# Side-chain swaps in a minibinder against RelE

The target was the addiction module toxin RelE from Coriobacteriia.

Target sequence: MPSVELRIADEFVEALAEVYSEHVLAGIEMALNSLKLFPESGSPRVRQSLIARYGEGLRQLVVSHFVIVYRYRSNTVDALALVYGPTIV

Starting binder: ESFPTVEEFLARVRRLKEANASEFWTRLARAMARVYREEIERSGDREELAIIERVERVIDEMEARLAAQ

Predicted structure:
């Protein structure tokens, strides 16, 4: 079966560089890899400010205190942003 | 959990290289090295500068390995 391609944006990697915990980083990697099998598992309920910045078709997946913002299209997952806190105020 | 020292970071990057780290970890290491370098250049600490330069050389090798695949 064809596997989903995973692409990780430079902005996402830069946000990862601020994460101190190796356990959390490994969890984020595992979550990204799981999207290669289940690319539609993330919630399509993405805040409007993120849609304005990254466009339509976004999904999000929560890992620890972080939210992975991604888009799935054409058999490709683009990990676009890593946002701190699923309930940011 | 406190932010790792640049010596601890060098040790982590060496372990990543020895493990033939994935593109994910290699790109992460490069991004972290930029953060360390910016802080070290701001502080002017010459010993830390030498250590981050060693880190960057290890990362160069990791990137070269991935490009050769």
């Amino acid at each position: 079966m064809p596997s989903v391609e995973l692409r990780i944006a430079d902005e996402f990697v830069e946000a990862l560089a601020e994460v101190y915990s190796e356990h959390v980083l490994a969890g984020i990697e595992m979550a990204l890899n799981s999207l290669k099998l289940f690319p539609e598992s993330g919630s399509p309920r993405v805040r409007q400010s993120l849609i304005a910045r990254y466009g339509e078709g976004l999904r999000q997946l929560v890992v620890s205190h972080f939210v992975i913002v991604y888009r799935y299209r054409s058999n490709t997952v683009d990990a676009l942003a890593l946002v701190y806190g699923p309930t940011i105020v | 959990e406190s932010f790792p020292t640049v010596e601890e970071f060098l040790a982590r990057v060496r372990r990543l290289k020895e493990a033939n780290a994935s593109e994910f970890w290699t790109r992460l290491a490069r991004a972290m090295a930029r953060v360390y370098r910016e802080e070290i250049e701001r502080s002017g600490d010459r010993e830390e500068l030498a250590i981050i330069e060693r880190v960057e050389r290890v990362i160069d090798e990791m990137e070269a390995r991935l490009a050769a695949q």

All structures were computed, and every effect on binding was inferred from those models rather than measured.

## Tyrosine in place of Val35

In the model, tyrosine in place of Val35 appeared to leave the binder about as good at binding as the starting design. The valine, on the binder's second helix, only grazed target Ala17 and Glu18, and tyrosine found no lasting partner. Elsewhere, binder Phe24 reached target Ile28, while binder Arg12 stopped packing against target Glu22. The start remained the current lead.

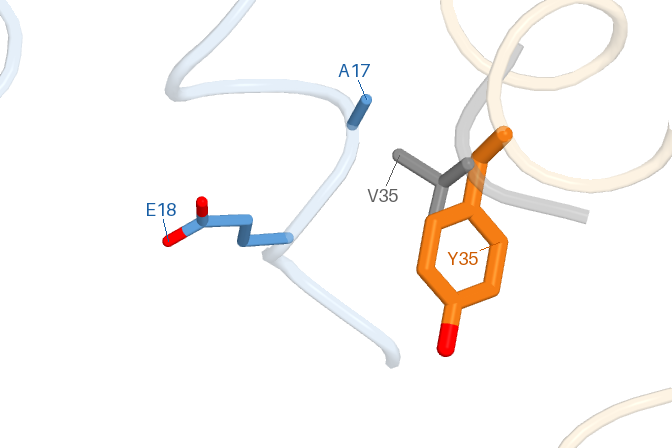
Tyrosine in place of Val35 near target Ala17 and Glu18, with the old side chain gray, the new one orange and target residues blue. Each close-up shows one of several predicted models, with close polar atoms joined by dashes; the text counts only contacts that most of the models share.

## Phenylalanine in place of Val35

With phenylalanine in place of Val35, the binder was predicted to hold the target about as firmly. The ring settled against target Ala17, and binder Phe24 again reached target Ile28. The extra nonpolar contact brought no clear benefit, so valine stayed.

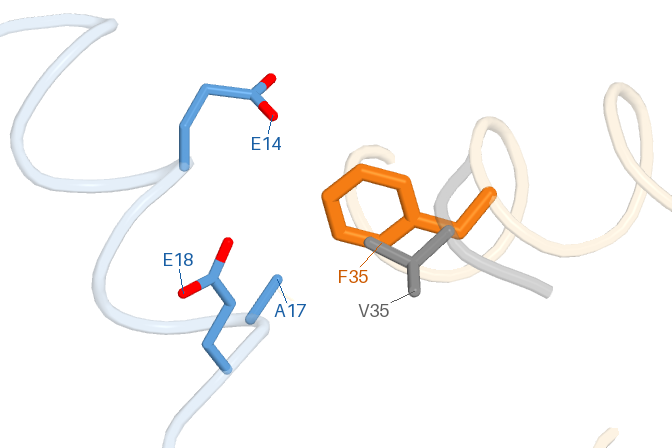
Phenylalanine in place of Val35, with target Glu14, Ala17 and Glu18.

## Isoleucine in place of Ala31

The computed outcome for isoleucine in place of Ala31, compared with the current lead, was a loss. Alanine's methyl group, on the second helix, rested against target Val13, whereas the mutant could not be placed reliably. A branched side chain probably needed more room than was available.

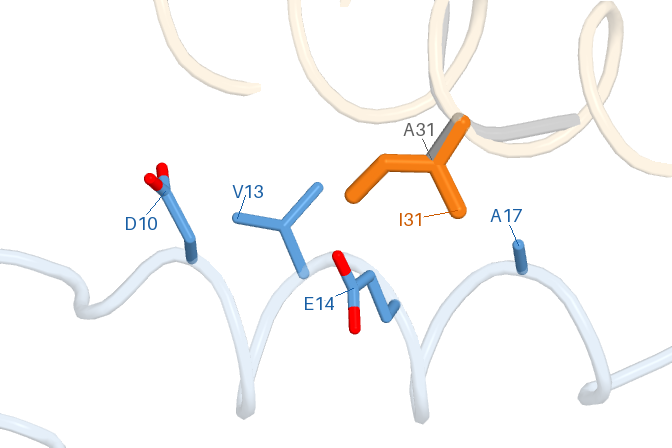
Isoleucine in place of Ala31, overlaid on the earlier pose, with target Asp10, Val13, Glu14 and Ala17.

## Tyrosine in place of Phe24, valine in place of Leu28

When tyrosine in place of Phe24 and valine in place of Leu28 were modeled together, the complex was greatly stabilized. Both sat on the second helix. Tyrosine kept the ring's contacts with target Leu16, Glu29 and Leu32 and added a hydrogen bond to the backbone of target Leu25. The shorter valine retained target Leu16 and Leu25 but gave up Ala17. This mutant alone could not show which swap mattered, and both were carried into the current lead.

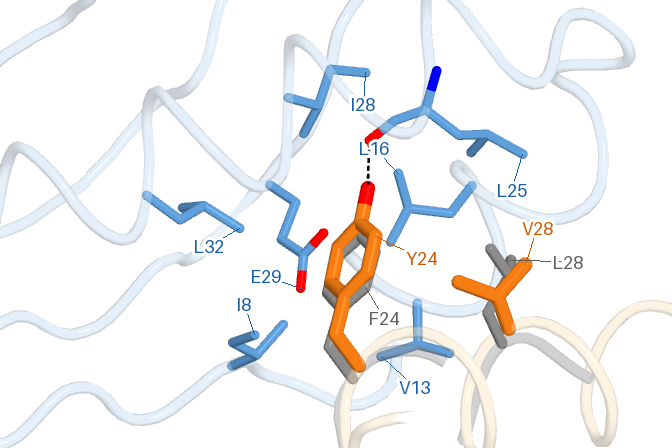
Tyrosine in place of Phe24 and valine in place of Leu28, with target Leu16, Leu25, Glu29 and Leu32.

## Asparagine in place of Arg12

In the model, asparagine in place of Arg12 appeared to leave the binder far worse at binding. Arginine had reached from the first helix to lie against target Glu22 and form a salt bridge with it. The mutant's position was uncertain, plausibly because a short, neutral amide could supply neither the reach nor the charge.

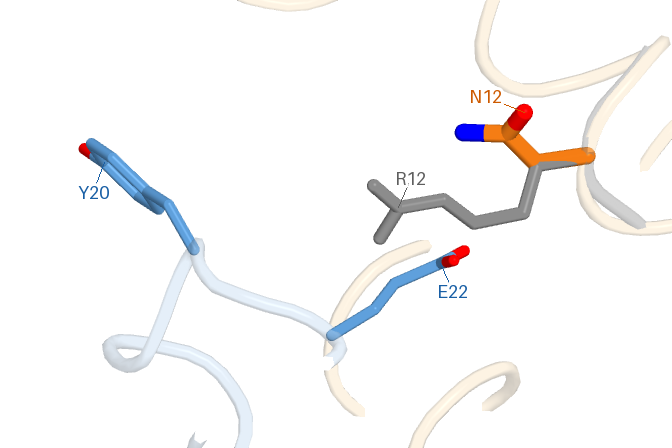
Asparagine in place of Arg12, overlaid on the earlier pose, with target Tyr20 and Glu22.

## Tryptophan in place of Phe3, glutamate in place of Arg12

With tryptophan in place of Phe3 and glutamate in place of Arg12, the binder's predicted hold was far weaker, and no dependable arrangement emerged. Phe3, in the binder's opening loop, had leaned on target Tyr20. Glutamate would bring a like charge toward target Glu22, a likely source of repulsion, though its effect could not be separated from that of the larger ring.

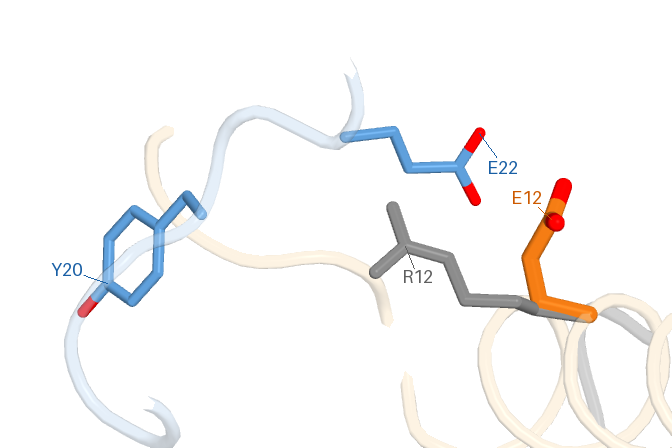
Glutamate in place of Arg12, overlaid on the earlier pose, with target Tyr20 and Glu22.

## Tyrosine in place of Arg27, valine in place of Met32

Against the current lead, tyrosine in place of Arg27 with valine in place of Met32 gave a large computed loss. On the second helix, arginine had formed a salt bridge with target Asp10, hydrogen-bonded to the backbone of target Ile8, and lain against target Ile8 and Val13. Methionine had touched target Ala17. The mutant's docking was unresolved, and the lost charge, valine's shorter reach or both could have been responsible.

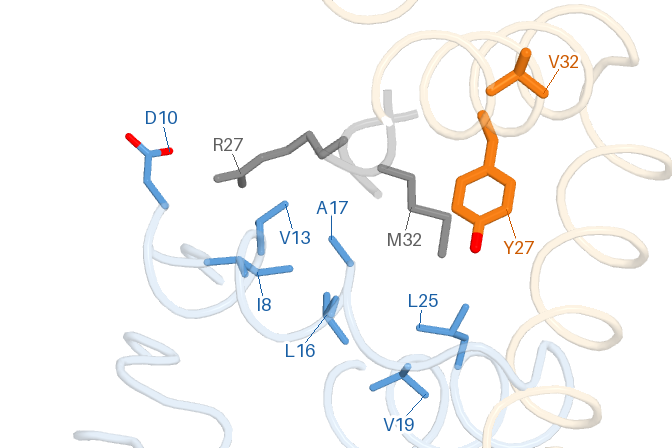
Tyrosine in place of Arg27 and valine in place of Met32, overlaid on the earlier pose, with target Ile8, Asp10, Val13 and Ala17.

## Asparagine in place of Tyr24

When asparagine in place of Tyr24 was modeled, the complex was severely destabilized, with no trustworthy binding geometry. The ring had spanned target Leu16, Glu29 and Leu32, a largely nonpolar patch that a small polar amide probably could not cover.

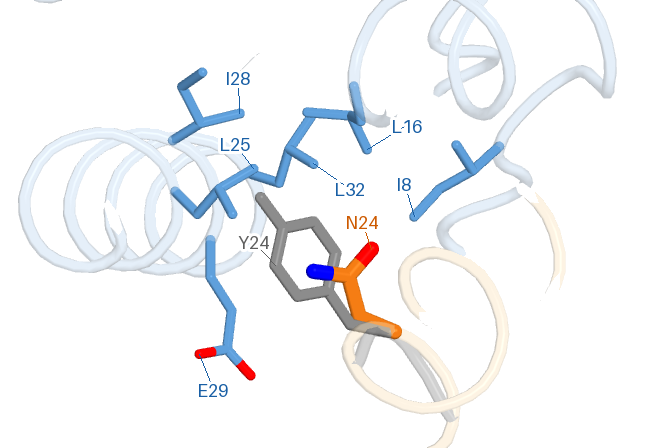
Asparagine in place of Tyr24, overlaid on the earlier pose, with target Leu16, Leu25, Glu29 and Leu32.

## Glutamine in place of Tyr24, isoleucine in place of Arg27

In the model, glutamine in place of Tyr24 and isoleucine in place of Arg27 appeared to make binding much worse. The pair removed both the ring beside target Leu16 and Leu32 and the charge facing target Asp10. The new contacts could not be established, nor could either swap be blamed alone.

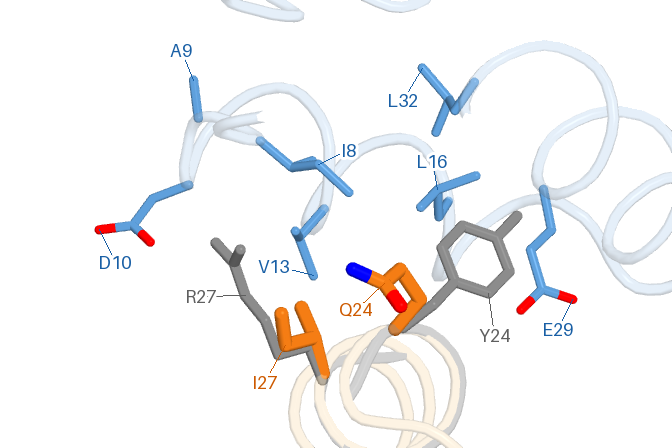
Glutamine in place of Tyr24 and isoleucine in place of Arg27, overlaid on the earlier pose, with target Ile8, Asp10, Leu16 and Leu32.

## Tyrosine in place of Trp25

With tyrosine in place of Trp25, the binder was predicted to hold the target far less firmly. This second-helix tryptophan had covered target Leu25 and Ala26 while hydrogen-bonding to target Glu29. The mutant's placement was doubtful, but tyrosine's smaller ring and differently positioned donor may have been unable to do both jobs.

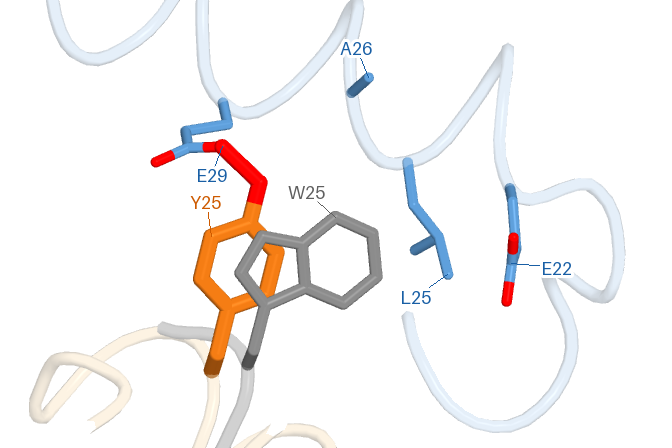
Tyrosine in place of Trp25, with target Glu22, Leu25, Ala26 and Glu29.

## Glycine in place of Ala31

The computed outcome for glycine in place of Ala31 was a large loss relative to the current lead, with no well-defined complex. Glycine removed the methyl group that met target Val13, and its flexibility may also have loosened the helix.

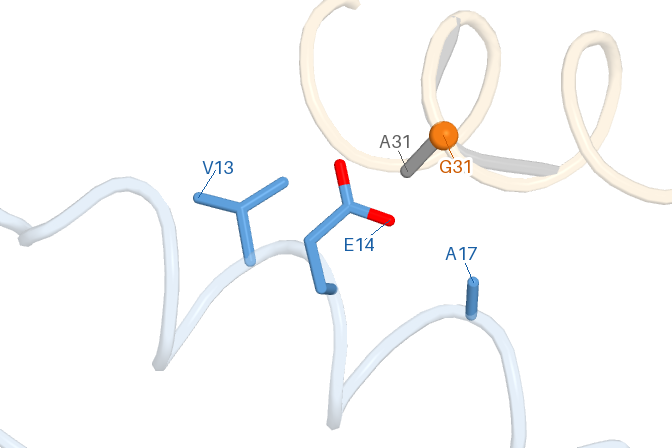
Glycine in place of Ala31, overlaid on the earlier pose, with target Val13, Glu14 and Ala17.

## Tryptophan in place of Ala31

When tryptophan in place of Ala31 was modeled, the complex was strongly destabilized and its geometry became unreliable. The bulky indole probably could not fit where alanine had met target Val13. Both shrinking and enlarging this side chain had now been unfavorable.

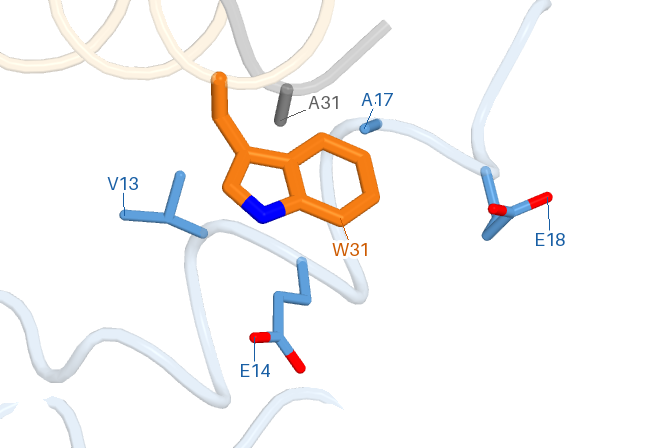
Tryptophan in place of Ala31, with target Val13, Glu14, Ala17 and Glu18.

## Histidine in place of Tyr24

In the model, histidine in place of Tyr24 appeared to leave the binder far poorer at binding, without a convincing position on the target. Histidine is aromatic, but smaller and more polar than tyrosine, which suggested that target Leu16 and Leu32 needed a broader hydrophobic face.

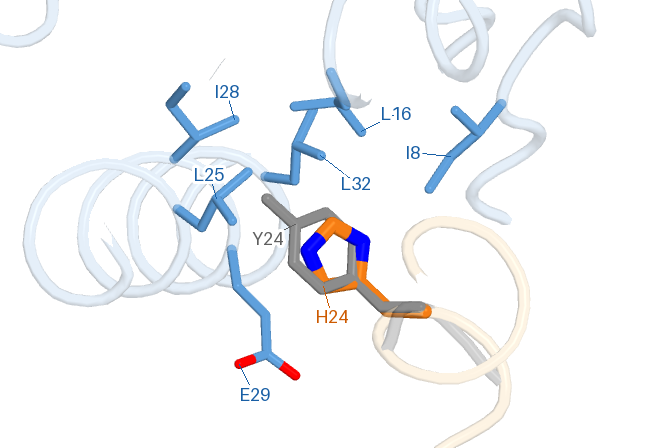
Histidine in place of Tyr24, overlaid on the earlier pose, with target Leu16, Leu25, Glu29 and Leu32.

## Isoleucine in place of Ala31, alongside Tyr24 and Val28

With isoleucine in place of Ala31, this time in the binder carrying Tyr24 and Val28, the predicted hold was far weaker. Again the mutant could not be positioned with certainty. The smaller residue a helical turn away had apparently opened no usable room beside target Val13.

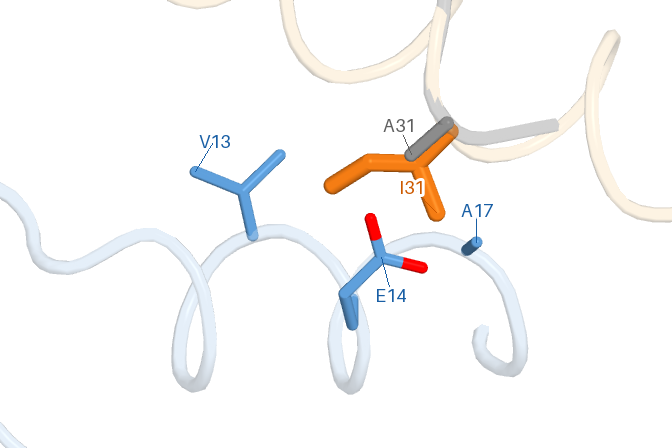
Isoleucine in place of Ala31, overlaid on the earlier pose, with target Val13, Glu14 and Ala17.

## Asparagine in place of Val35

Compared with the current lead, asparagine in place of Val35 gave a large computed loss. Like valine, it only brushed target Ala17 and Glu18, now along with target Tyr20, so the local contacts explained little. Farther away, binder Tyr24 lost target Leu16 and its hydrogen bond to the target Leu25 backbone, and binder Ser22 lost its hydrogen bond to target Glu29. Binder Pro4 and Tyr24 gained target Tyr20 and Ile8, respectively. Asparagine, a polar residue and poor helix former, may have shifted how the helix sat.

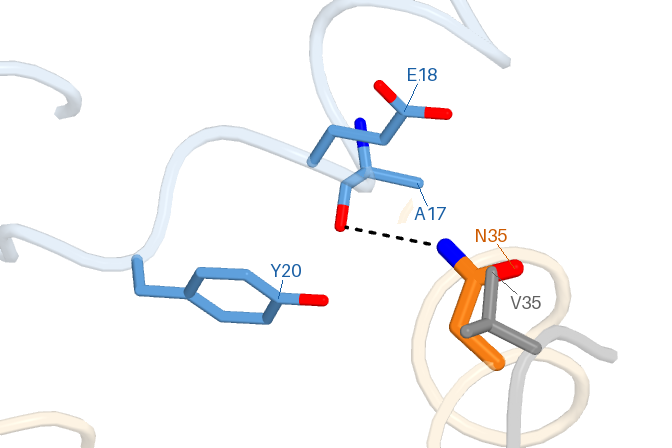
Asparagine in place of Val35, with target Ala17, Glu18 and Tyr20.

## Glycine in place of Val28

When glycine in place of Val28 was modeled, the complex was greatly destabilized, leaving its contacts uncertain. Valine had nestled against target Leu16 and Leu25, and removing it probably left a cavity and a more flexible helix. The current lead was still the Tyr24 and Val28 mutant.

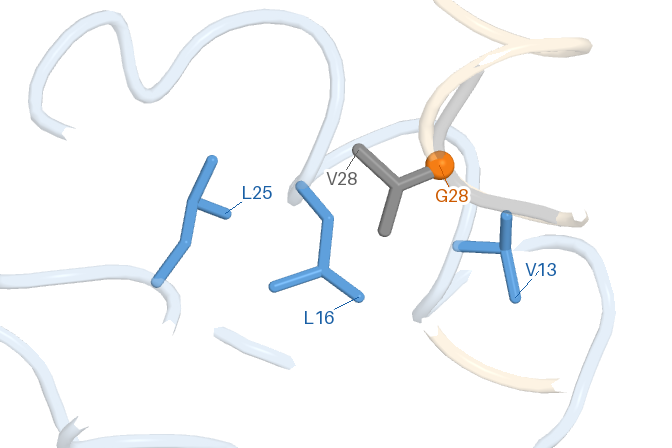
Glycine in place of Val28, overlaid on the earlier pose, with target Val13, Leu16 and Leu25.

## Phenylalanine in place of Tyr24

In the model, phenylalanine in place of Tyr24 appeared to leave the binder better at binding, and this mutant became the current lead. The ring kept target Leu16, Glu29 and Leu32 while giving up the hydrogen bond to the target Leu25 backbone. That bond may not have repaid the cost of stripping water from the hydroxyl. The binder now differed from the start only by valine in place of Leu28, which isolated that swap as the source of the earlier gain.

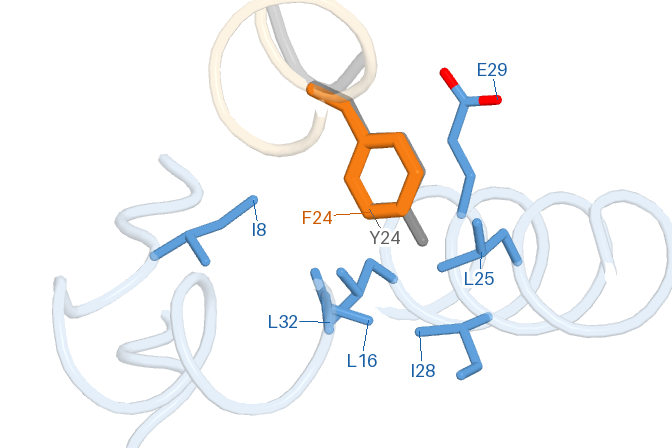
Phenylalanine in place of Tyr24, with target Leu16, Leu25, Glu29 and Leu32.

## Lysine in place of Phe3

With lysine in place of Phe3, the binder was predicted to hold the target more firmly, and the swap was kept. Lysine lay against target Tyr20, as phenylalanine had. Binder Phe24 gained target Leu25 and Ile28, while binder Trp25 traded packing against target Glu29 for Glu22. Lysine's long hydrocarbon stem can rest on a ring, and its charge may have suited this acidic face of the target, although it formed no salt bridge.

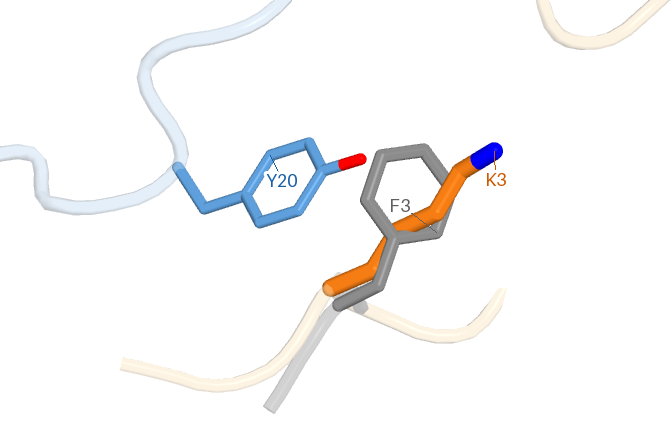
Lysine in place of Phe3, with target Tyr20.

## The final design and what the target wants

The best design carried lysine in place of Phe3 and valine in place of Leu28, and was predicted to bind far better than the start, through a confidently modeled interface.

Final binder: ESKPTVEEFLARVRRLKEANASEFWTRVARAMARVYREEIERSGDREELAIIERVERVIDEMEARLAAQ

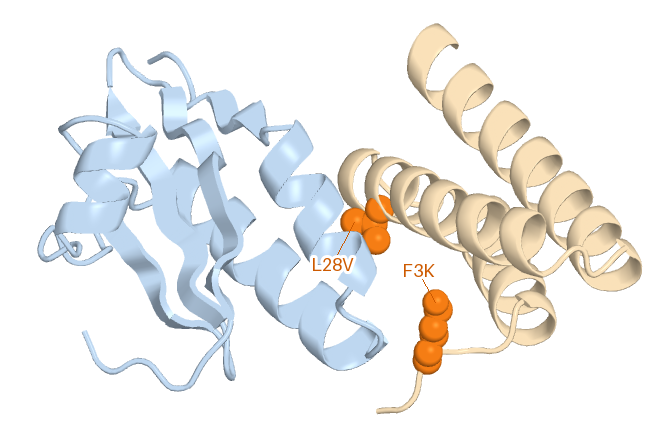
The whole final complex, with the target pale blue, the binder pale orange and side chains that differ from the start as orange spheres.

The predictions favored a closely fitted hydrophobic face on the binder's second helix. Position 24 did best with phenylalanine, set among target Leu16, Leu25, Ile28, Glu29 and Leu32, with tyrosine second. Position 25 favored tryptophan, which combined broad packing with a hydrogen bond to target Glu29. Size appeared decisive at position 28, where valine beat leucine and glycine, and at position 31, where alanine beat every replacement tried against target Val13.

Around that core, the models favored positive side chains: arginine at binder position 12, joining binder Arg15 in pairing with target Glu22, and lysine at position 3 beside target Tyr20. Binder Arg27 paired with target Asp10 and binder Met32 met target Ala17, though neither was swapped alone.

The predictions argued against smaller polar residues at binder position 24, tyrosine at 25, glycine at 28 or 31, added bulk at 31, and removing the positive charge at 12. At the edge of the interface, position 35 tolerated aromatic rings without clear gain, but asparagine there was strongly disfavored.